Target, a bacterial RNA-binding S4 domain-containing protein: MSMPKTPHVVIISEEPIRLGQFFKLANLAQDGLDAKRVIQQGDVLVNGVLEIRRGRKLGHGDQVKLQDALYLIQLVTNGEIEKG

Starting nanobody: QVQLVESGGGSVQAGGSLRLSCVASGDISSIDVMGWFRQAPGKEREGVAALTTSSGKTYYADSVKGRFTVSLDNAKNTVYLQMNSLKPEDTALYYCAAGTKLGNGDRPVFIMLYWGQGTQVTVSA

Predicted structure:
């Protein structure tokens, strides 16, 4: 058994969500300027790759890493339109 | 703190059905969303279905639409996942999860805060 770091799972109902918007919504940044500052510092990986743009679009399956925290973006869509 | 307890997993032949249950207890007044996730060996955890507690809106992954149905019994604080037409690729450890809404827009975003221990679903060819 490993000691897995379970990602914080974030559900979105529509793609995309921008990285800066996600940071604001998740309280990882106070506002857009703070989000820009944090992201441009080189501390953020998207899918294991350095990302410095707060406008980076995130969709289903994208992983965002900030320091020790890992976030997994999951798309689920409104069942009313495509109800099973 | 919120506790989530899953049940109903098991083994079934392809084409079969199972119903999962998840009972929530504790400080549940702050929960805006409940749902189901799954993780197959060697794969990332993926969202399966979710339901908002206030409006009862349901959300599904494309891979399960038309086959799975999520529902909530408010009186029992229990969320269900009815799984029909099961396929071998549905084999996974299924987790119940509960979370809160981020922001206040028409396109809700949720962060999942509480997780159950998981219940195994195995679908044989």
């Amino acid at each position: 058994m490993s000691m897995p770091k379970t990602p914080h799972v974030v559900i979105i109902s529509e793609e995309p969500i921008r990285l800066g918007q996600f940071f604001k919504l998740a309280n990882l940044a106070q506002d857009g300027l703070d989000a820009k500052r944090v992201i441009q510092q080189g501390d953020v990986l998207v899918n294991g790759v350095l990302e410095i743009r707060r406008g980076r679009k995130l969709g289903h399956g994208d992983q965002v890493k900030l320091q020790d925290a890992l976030y997994l973006i999951q798309l689920v869509t409104n069942g009313e339109i495509e109800k099973g | 703190q919120v506790q989530l307890v899953e049940s109903g997993g098991g083994s079934v032949q392809a084409g079969g059905s199972l119903r999962l249950s998840c009972v929530a207890s504790g400080d549940i007044s702050s929960i805006d969303v409940m749902g189901w996730f799954r993780q197959a060996p060697g794969k990332e955890r993926e969202g399966v279905a979710a339901l908002t507690t206030s409006s009862g809106k349901t959300y599904y992954a494309d891979s399960v639409k038309g086959r799975f149905t999520v529902s909530l019994d408010n009186a029992k604080n229990t969320v269900y996942l009815q799984m029909n037409s099961l396929k071998p690729e549905d084999t996974a450890l299924y987790y119940c999860a509960a979370g809160t809404k981020l922001g206040n827009g028409d396109r809700p975003v949720f962060i999942m805060l509480y997780w159950g221990q998981g219940t195994q679903v195995t679908v044989s060819a």

The site centers on the target strand H8 to I12, which the nanobody's CDR3 pairs with backbone to backbone. CDR3 also reaches the loop that follows the strand and the helical residues L25 and A26, while CDR2 and nearby framework residues lie along target Q74 to G79.

All structures here are computed, as is every judgment of whether binding rises or falls; nothing is measured. Residues are numbered sequentially along each chain, not by an antibody scheme. Each round mutates the working design, the best nanobody so far.

## Round 1: Y59H/G103Q

Variant Y59H/G103Q has far lower predicted affinity than the working design. Y59 in CDR2 packs against target S13, V76, T77 and N78, whereas G103 in CDR3 only grazes target L25. The variant has no reliable pose, so either the smaller ring or the added glutamine could be responsible.

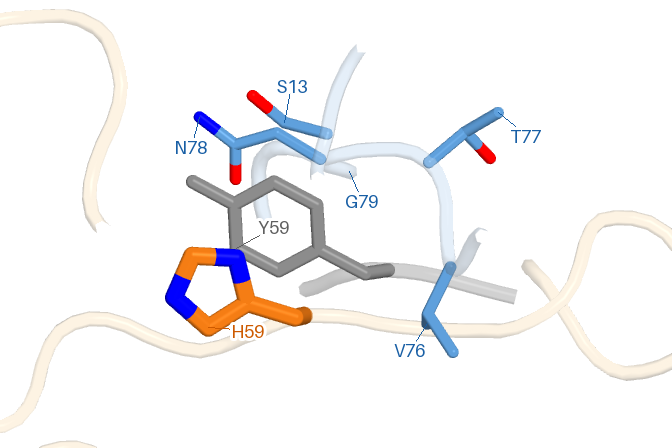
Y59H beside target S13 and V76 to G79, with the old side chain gray, the new one orange and target residues blue. The close-ups each come from a single predicted structure, whose polar contacts are dashed; the text goes by what most predictions agree on, which may be fewer bonds.

## Round 2: L102S

L102S is predicted to destabilize the complex. This CDR3 leucine rests on target L25 and A26, and with serine the nanobody cannot be placed confidently. A short, polar side chain probably leaves that nonpolar helix surface poorly covered.

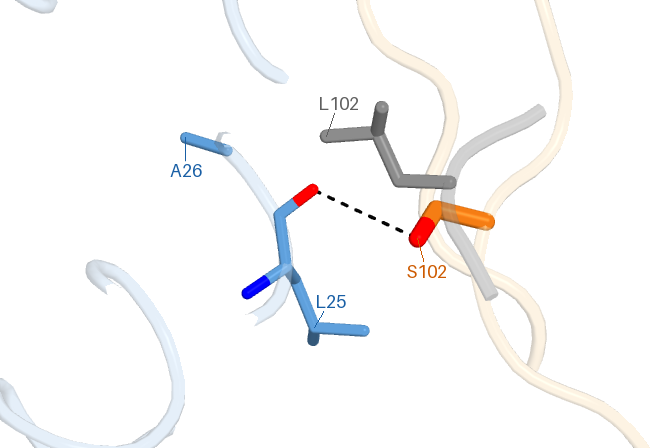
L102S beside target L25 and A26.

## Round 3: V109F

In the V109F variant, predicted recognition of the target is much poorer. V109 in CDR3 fits against target I12 and L25, between strand and helix. No dependable pose emerges with phenylalanine, which is also hydrophobic but may be too large for the space.

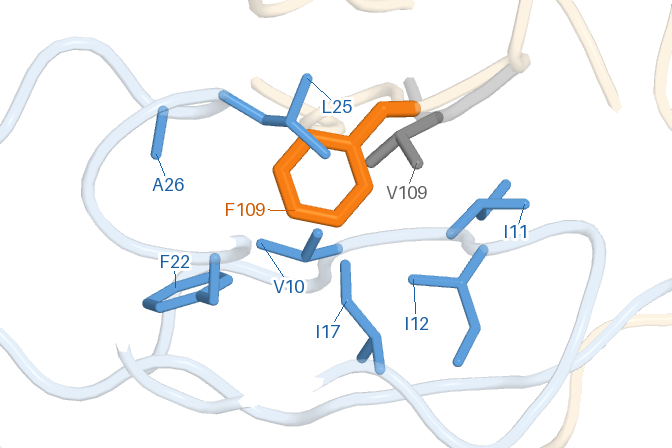
V109F among target V10 to I12, I17, F22, L25 and A26.

## Round 4: L102I/M112S

According to the prediction, L102I/M112S binds far worse than the working design. M112 in CDR3 pairs with the backbone of target V9 and packs on V9 and I11. Serine removes most of that side chain, while isoleucine changes the branching that faces target L25 and A26. The pose becomes uncertain, and the two effects cannot be separated.

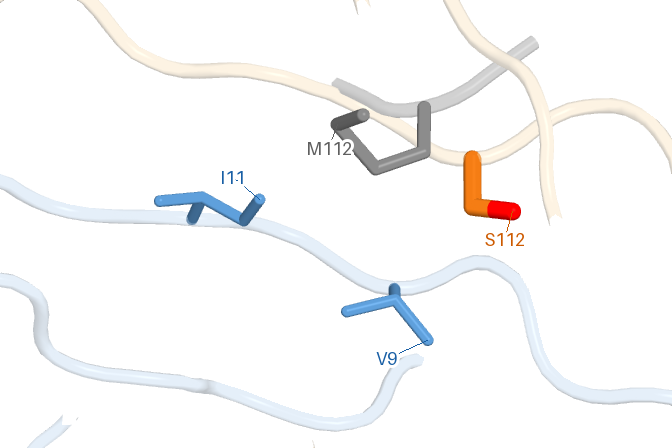
M112S beside target V9 and I11.

## Round 5: Y59R/L102F

For Y59R/L102F, computed affinity is much lower. Arginine puts a flexible, charged chain where tyrosine lies against target V76 to N78, and phenylalanine adds bulk at the target helix. Either could disturb packing, but no trustworthy pose is available to show it.

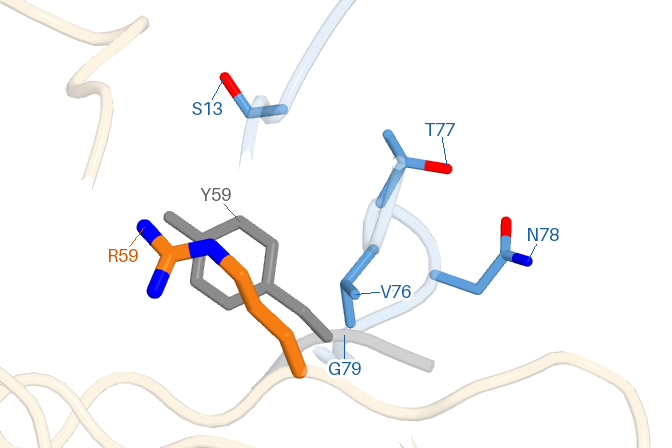
Y59R beside target S13 and V76 to G79.

## Round 6: P108T

P108T is predicted to stabilize the complex. Proline at this CDR3 position only brushes target I11, I12 and S13. Threonine packs on S13 and forms a backbone-to-backbone hydrogen bond with it, although the nanobody's R107 loses its packing on target E14. Proline has no amide hydrogen and restricts the chain, so replacing it plausibly lets the strand pairing extend. T108 joins the working design.

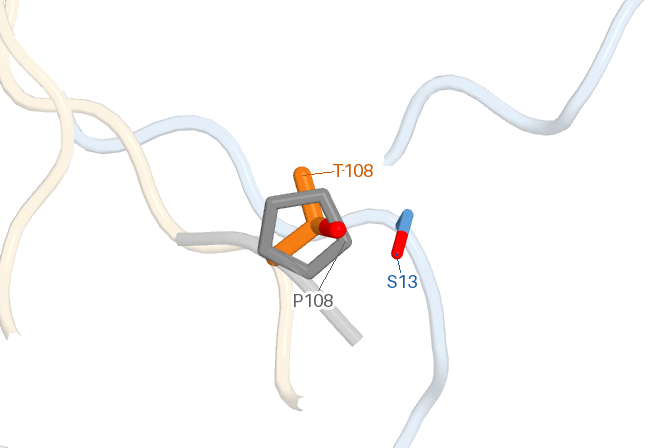
P108T beside target S13.

## Round 7: Y59D/L102Y

With Y59D/L102Y, modelled recognition is far poorer than for the T108 working design, and no convincing pose is found. Aspartate replaces the broad ring near target V76 with a small charged group, and tyrosine brings a large ring to target L25 and A26. Either may be a poor match.

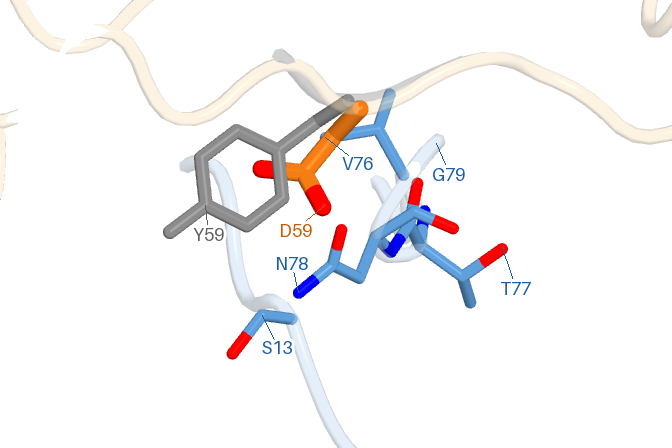
Y59D, laid onto the earlier design's pose, beside target S13 and V76 to G79.

## Round 8: A50L/M112W

The prediction has A50L/M112W binding much worse. A50 in CDR2 lies at the edge of contact with target I11, which M112 also covers along with V9. Enlarging both residues may crowd this strand, though the placement is too uncertain to confirm a clash.

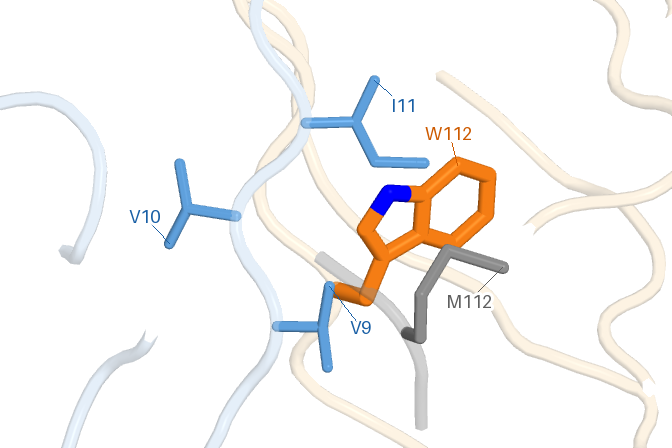
M112W beside target V9, V10 and I11.

## Round 9: G103D/F110H

Variant G103D/F110H has far lower predicted affinity. F110 in CDR3 both pairs with the backbone of target I11 and packs on it. Histidine offers that hydrophobic residue a more polar ring, while aspartate introduces charge near target L25. Without a secure pose, neither can be singled out.

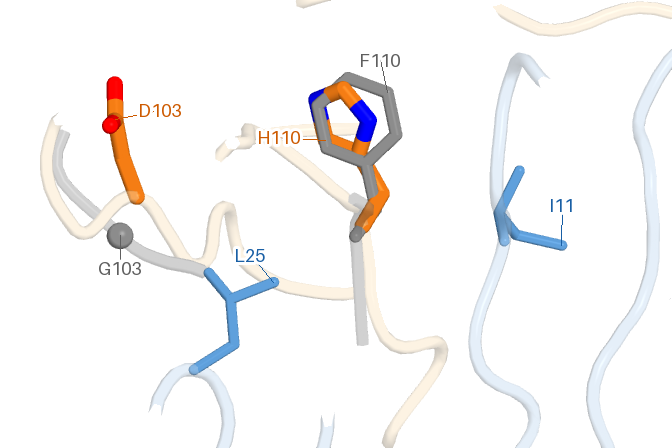
F110H and G103D with target I11 and L25.

## Round 10: F110I/I111V

F110I/I111V is expected to destabilize the complex greatly. The original CDR3 side chains cover target I11 and V10, respectively, and the variant yields no reliable arrangement. Both replacements are hydrophobic but smaller, suggesting that size or shape also matters along this strand.

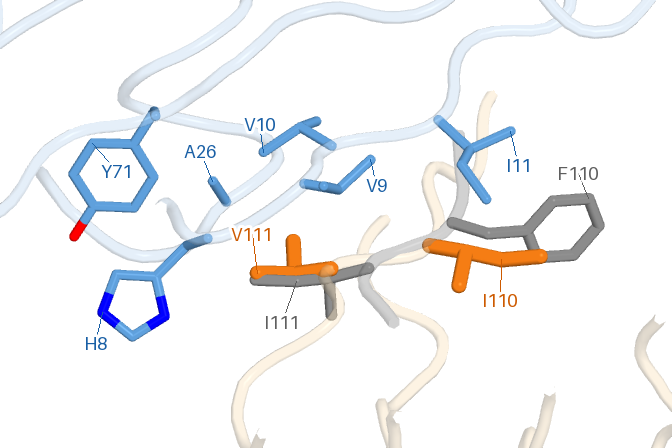
F110I and I111V near target H8 to I11, A26 and Y71.

## Round 11: A50S

In the A50S variant, predicted recognition is poorer. Alanine's marginal contact with target I11 disappears, and the nanobody's Y59 loses its packing on target N78, although its Y60 gains a backbone hydrogen bond to target T77. A hydroxyl may be unwelcome beside I11, but these small shifts do not clearly explain the result.

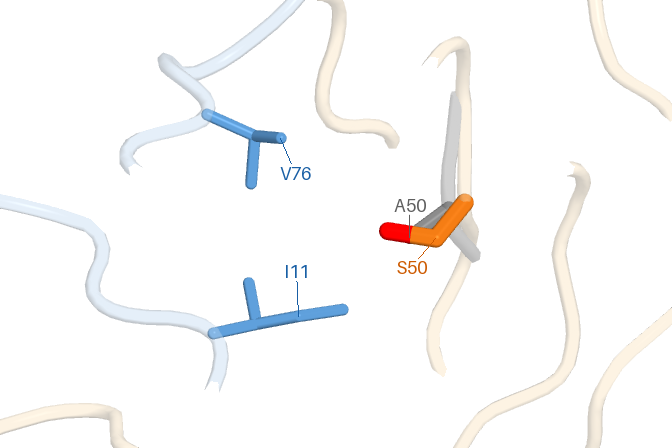
A50S near target I11 and V76.

## Round 12: F110L

According to the prediction, F110L binds far worse than the working design. The pose, including the contact with target I11, is no longer well defined. Because leucine is the only change and preserves hydrophobicity, the position appears to need a broad aromatic surface.

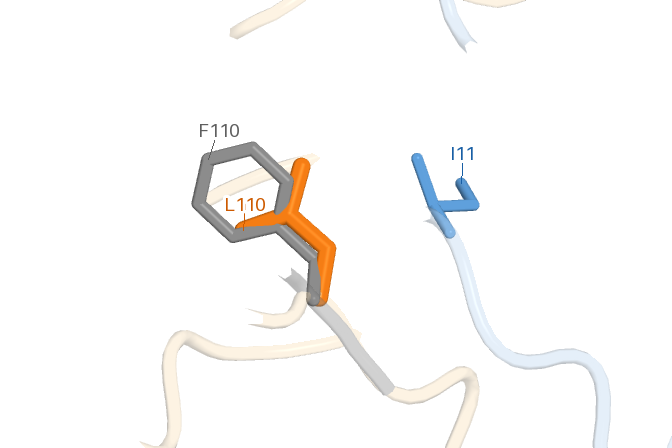
F110L beside target I11.

## Round 13: Y59F/F110T

Computed affinity for Y59F/F110T is much lower, again without a credible pose. Position 59, facing target S13 and V76 to N78, loses only its hydroxyl, while position 110 loses its ring over target I11. Round 12 makes the second change a likely cause, leaving the hydroxyl's importance unresolved.

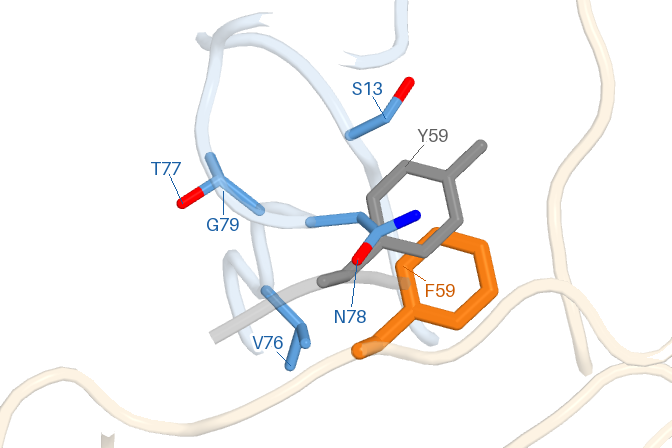
Y59F beside target S13 and V76 to G79.

## Round 14: V33I/F110W

V33I/F110W is predicted to stabilize the complex. Tryptophan keeps phenylalanine's backbone bond and packing with target I11 and also reaches target S13, where the nanobody's T108 trades packing for a further hydrogen bond. Neither residue at CDR1 position 33 makes steady target contact in this comparison. The larger ring is the likelier contributor, though it is not tested alone. Both mutations are carried forward.

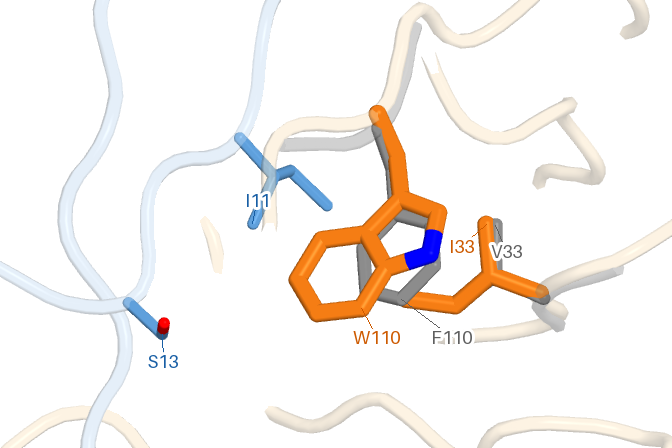
F110W and V33I with target I11 and S13.

## Round 15: R107F/W110F

In the R107F/W110F variant, predicted recognition is much poorer than for the new working design. R107 in CDR3 hydrogen-bonds to the backbone of target E14 and P16 and packs on I17. F107 packs on target E14, I17 and Q21, but its ring cannot donate those bonds.

Meanwhile F110 no longer reaches target S13, and T108 loses its extra bond there. A new backbone hydrogen bond from the nanobody's R45 to target Q74 apparently does not compensate.

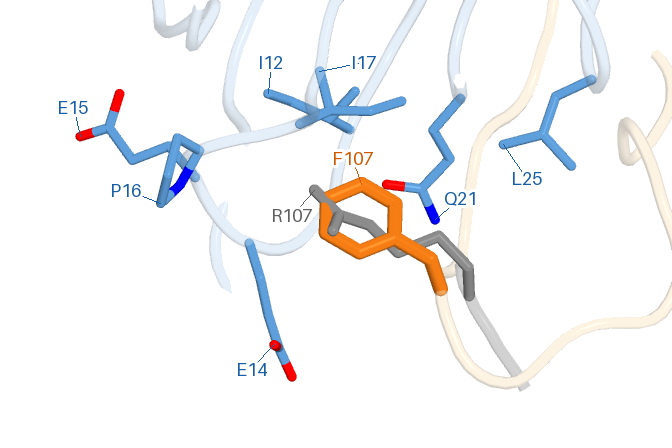
R107F among target I12, E14 to I17, Q21 and L25.

## Round 16: W110F/I111Q

The prediction has W110F/I111Q binding worse. I111 packs on target V10, whereas polar glutamine only skims target H8 and V9. F110 again holds target I11 but misses S13, and the nanobody's T108 reverts from its extra hydrogen bond to packing. Reduced coverage at both positions could account for the decline.

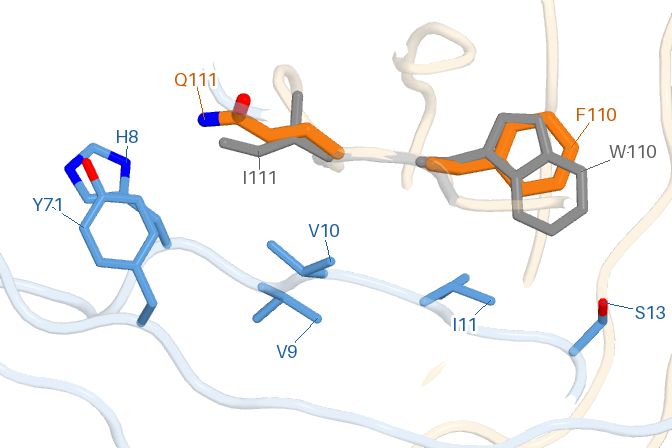
W110F and I111Q near target H8 to I11, S13 and Y71.

## Round 17: G56R/Y59V

Variant G56R/Y59V has far lower predicted affinity. CDR2 position 56 makes no steady target contact before or after. Tyrosine at 59 spans target S13, V76 and T77, but valine reaches only V76. Hydrogen bonds from the nanobody's G47, K65 and T108 to target Q74, T77 and S13, respectively, are also lost. This suggests that the ring helps seat a wider area, although an effect of R56 cannot be excluded.

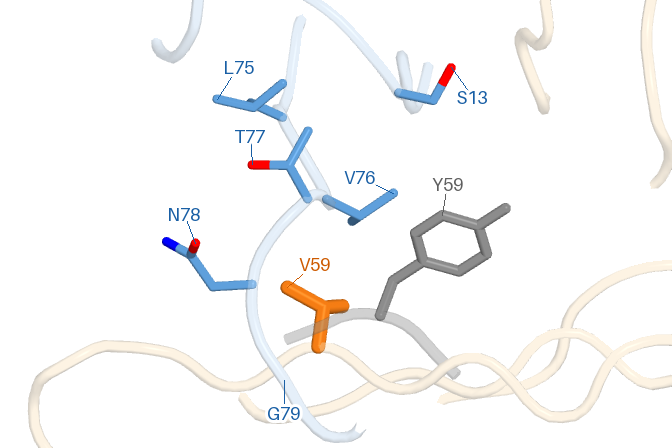
Y59V beside target S13 and L75 to G79.

## Round 18: G105S/T108G

G105S/T108G is predicted to stabilize the complex. CDR3 position 105 has no steady target contact as either residue. G108 retains the pairing with target S13 and makes a further hydrogen bond to it through the backbone, so threonine's side chain appears dispensable. The nanobody's R107 gains a salt bridge with target E14. Glycine's flexibility may let the loop settle, but S105 could also contribute. Both mutations are kept.

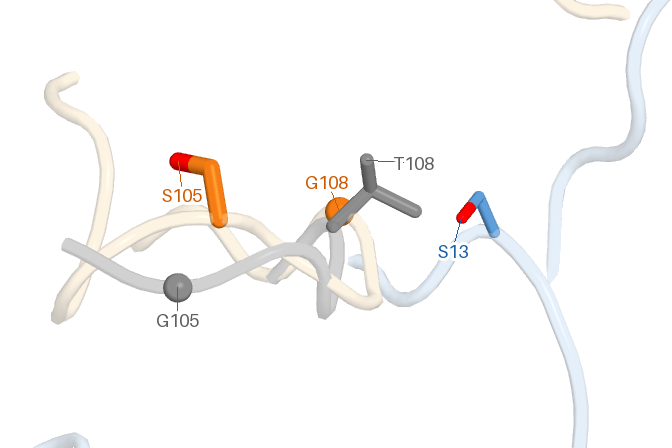
T108G and G105S with target S13.

## The resulting design

The best design carries V33I, G105S, P108G and F110W, and is predicted to bind far better than the starting nanobody. Its interface is modelled with confidence, and I33 now packs on target I11.

Final nanobody: QVQLVESGGGSVQAGGSLRLSCVASGDISSIDIMGWFRQAPGKEREGVAALTTSSGKTYYADSVKGRFTVSLDNAKNTVYLQMNSLKPEDTALYYCAAGTKLGNSDRGVWIMLYWGQGTQVTVSA

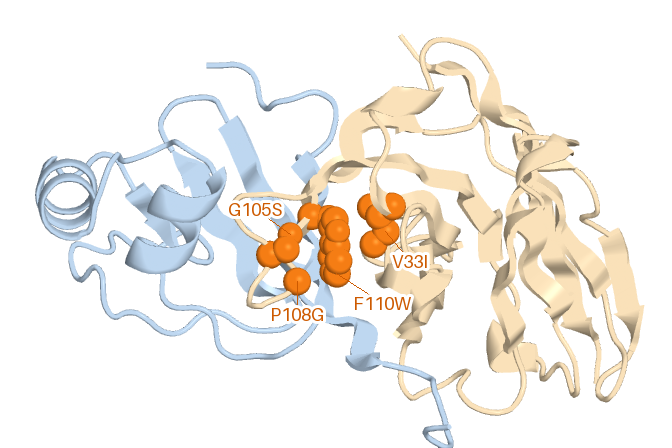
The final complex, with the target pale blue, the nanobody pale orange and side chains that differ from the start as orange spheres.

## What the target wants

The predictions favor a CDR3 whose positions 108, 110 and 112 pair with the backbone of target S13, I11 and V9. Position 108 does better with threonine or glycine than with proline. Position 110 favors a large, hydrophobic aromatic ring, with tryptophan in the best design. Around them, V109, I111 and M112 supply fitted nonpolar side chains, supported by framework F37 and W115.

Beyond the strand, the predictions favor leucine at 102 against the target helix, arginine at 107 for target E14 and P16, and tyrosine at 59 across target V76 to N78. Nearby, the nanobody's T58, Y60 and K65 hydrogen-bond to target T77 to G79.

The clearest substitutions to avoid, each predicted to weaken binding on its own, are serine at 50 or 102, phenylalanine at 109 and leucine at 110. Replacements at 59, 103, 107, 111 and 112 also fare poorly, but only alongside other mutations, so the case for keeping those residues is less direct.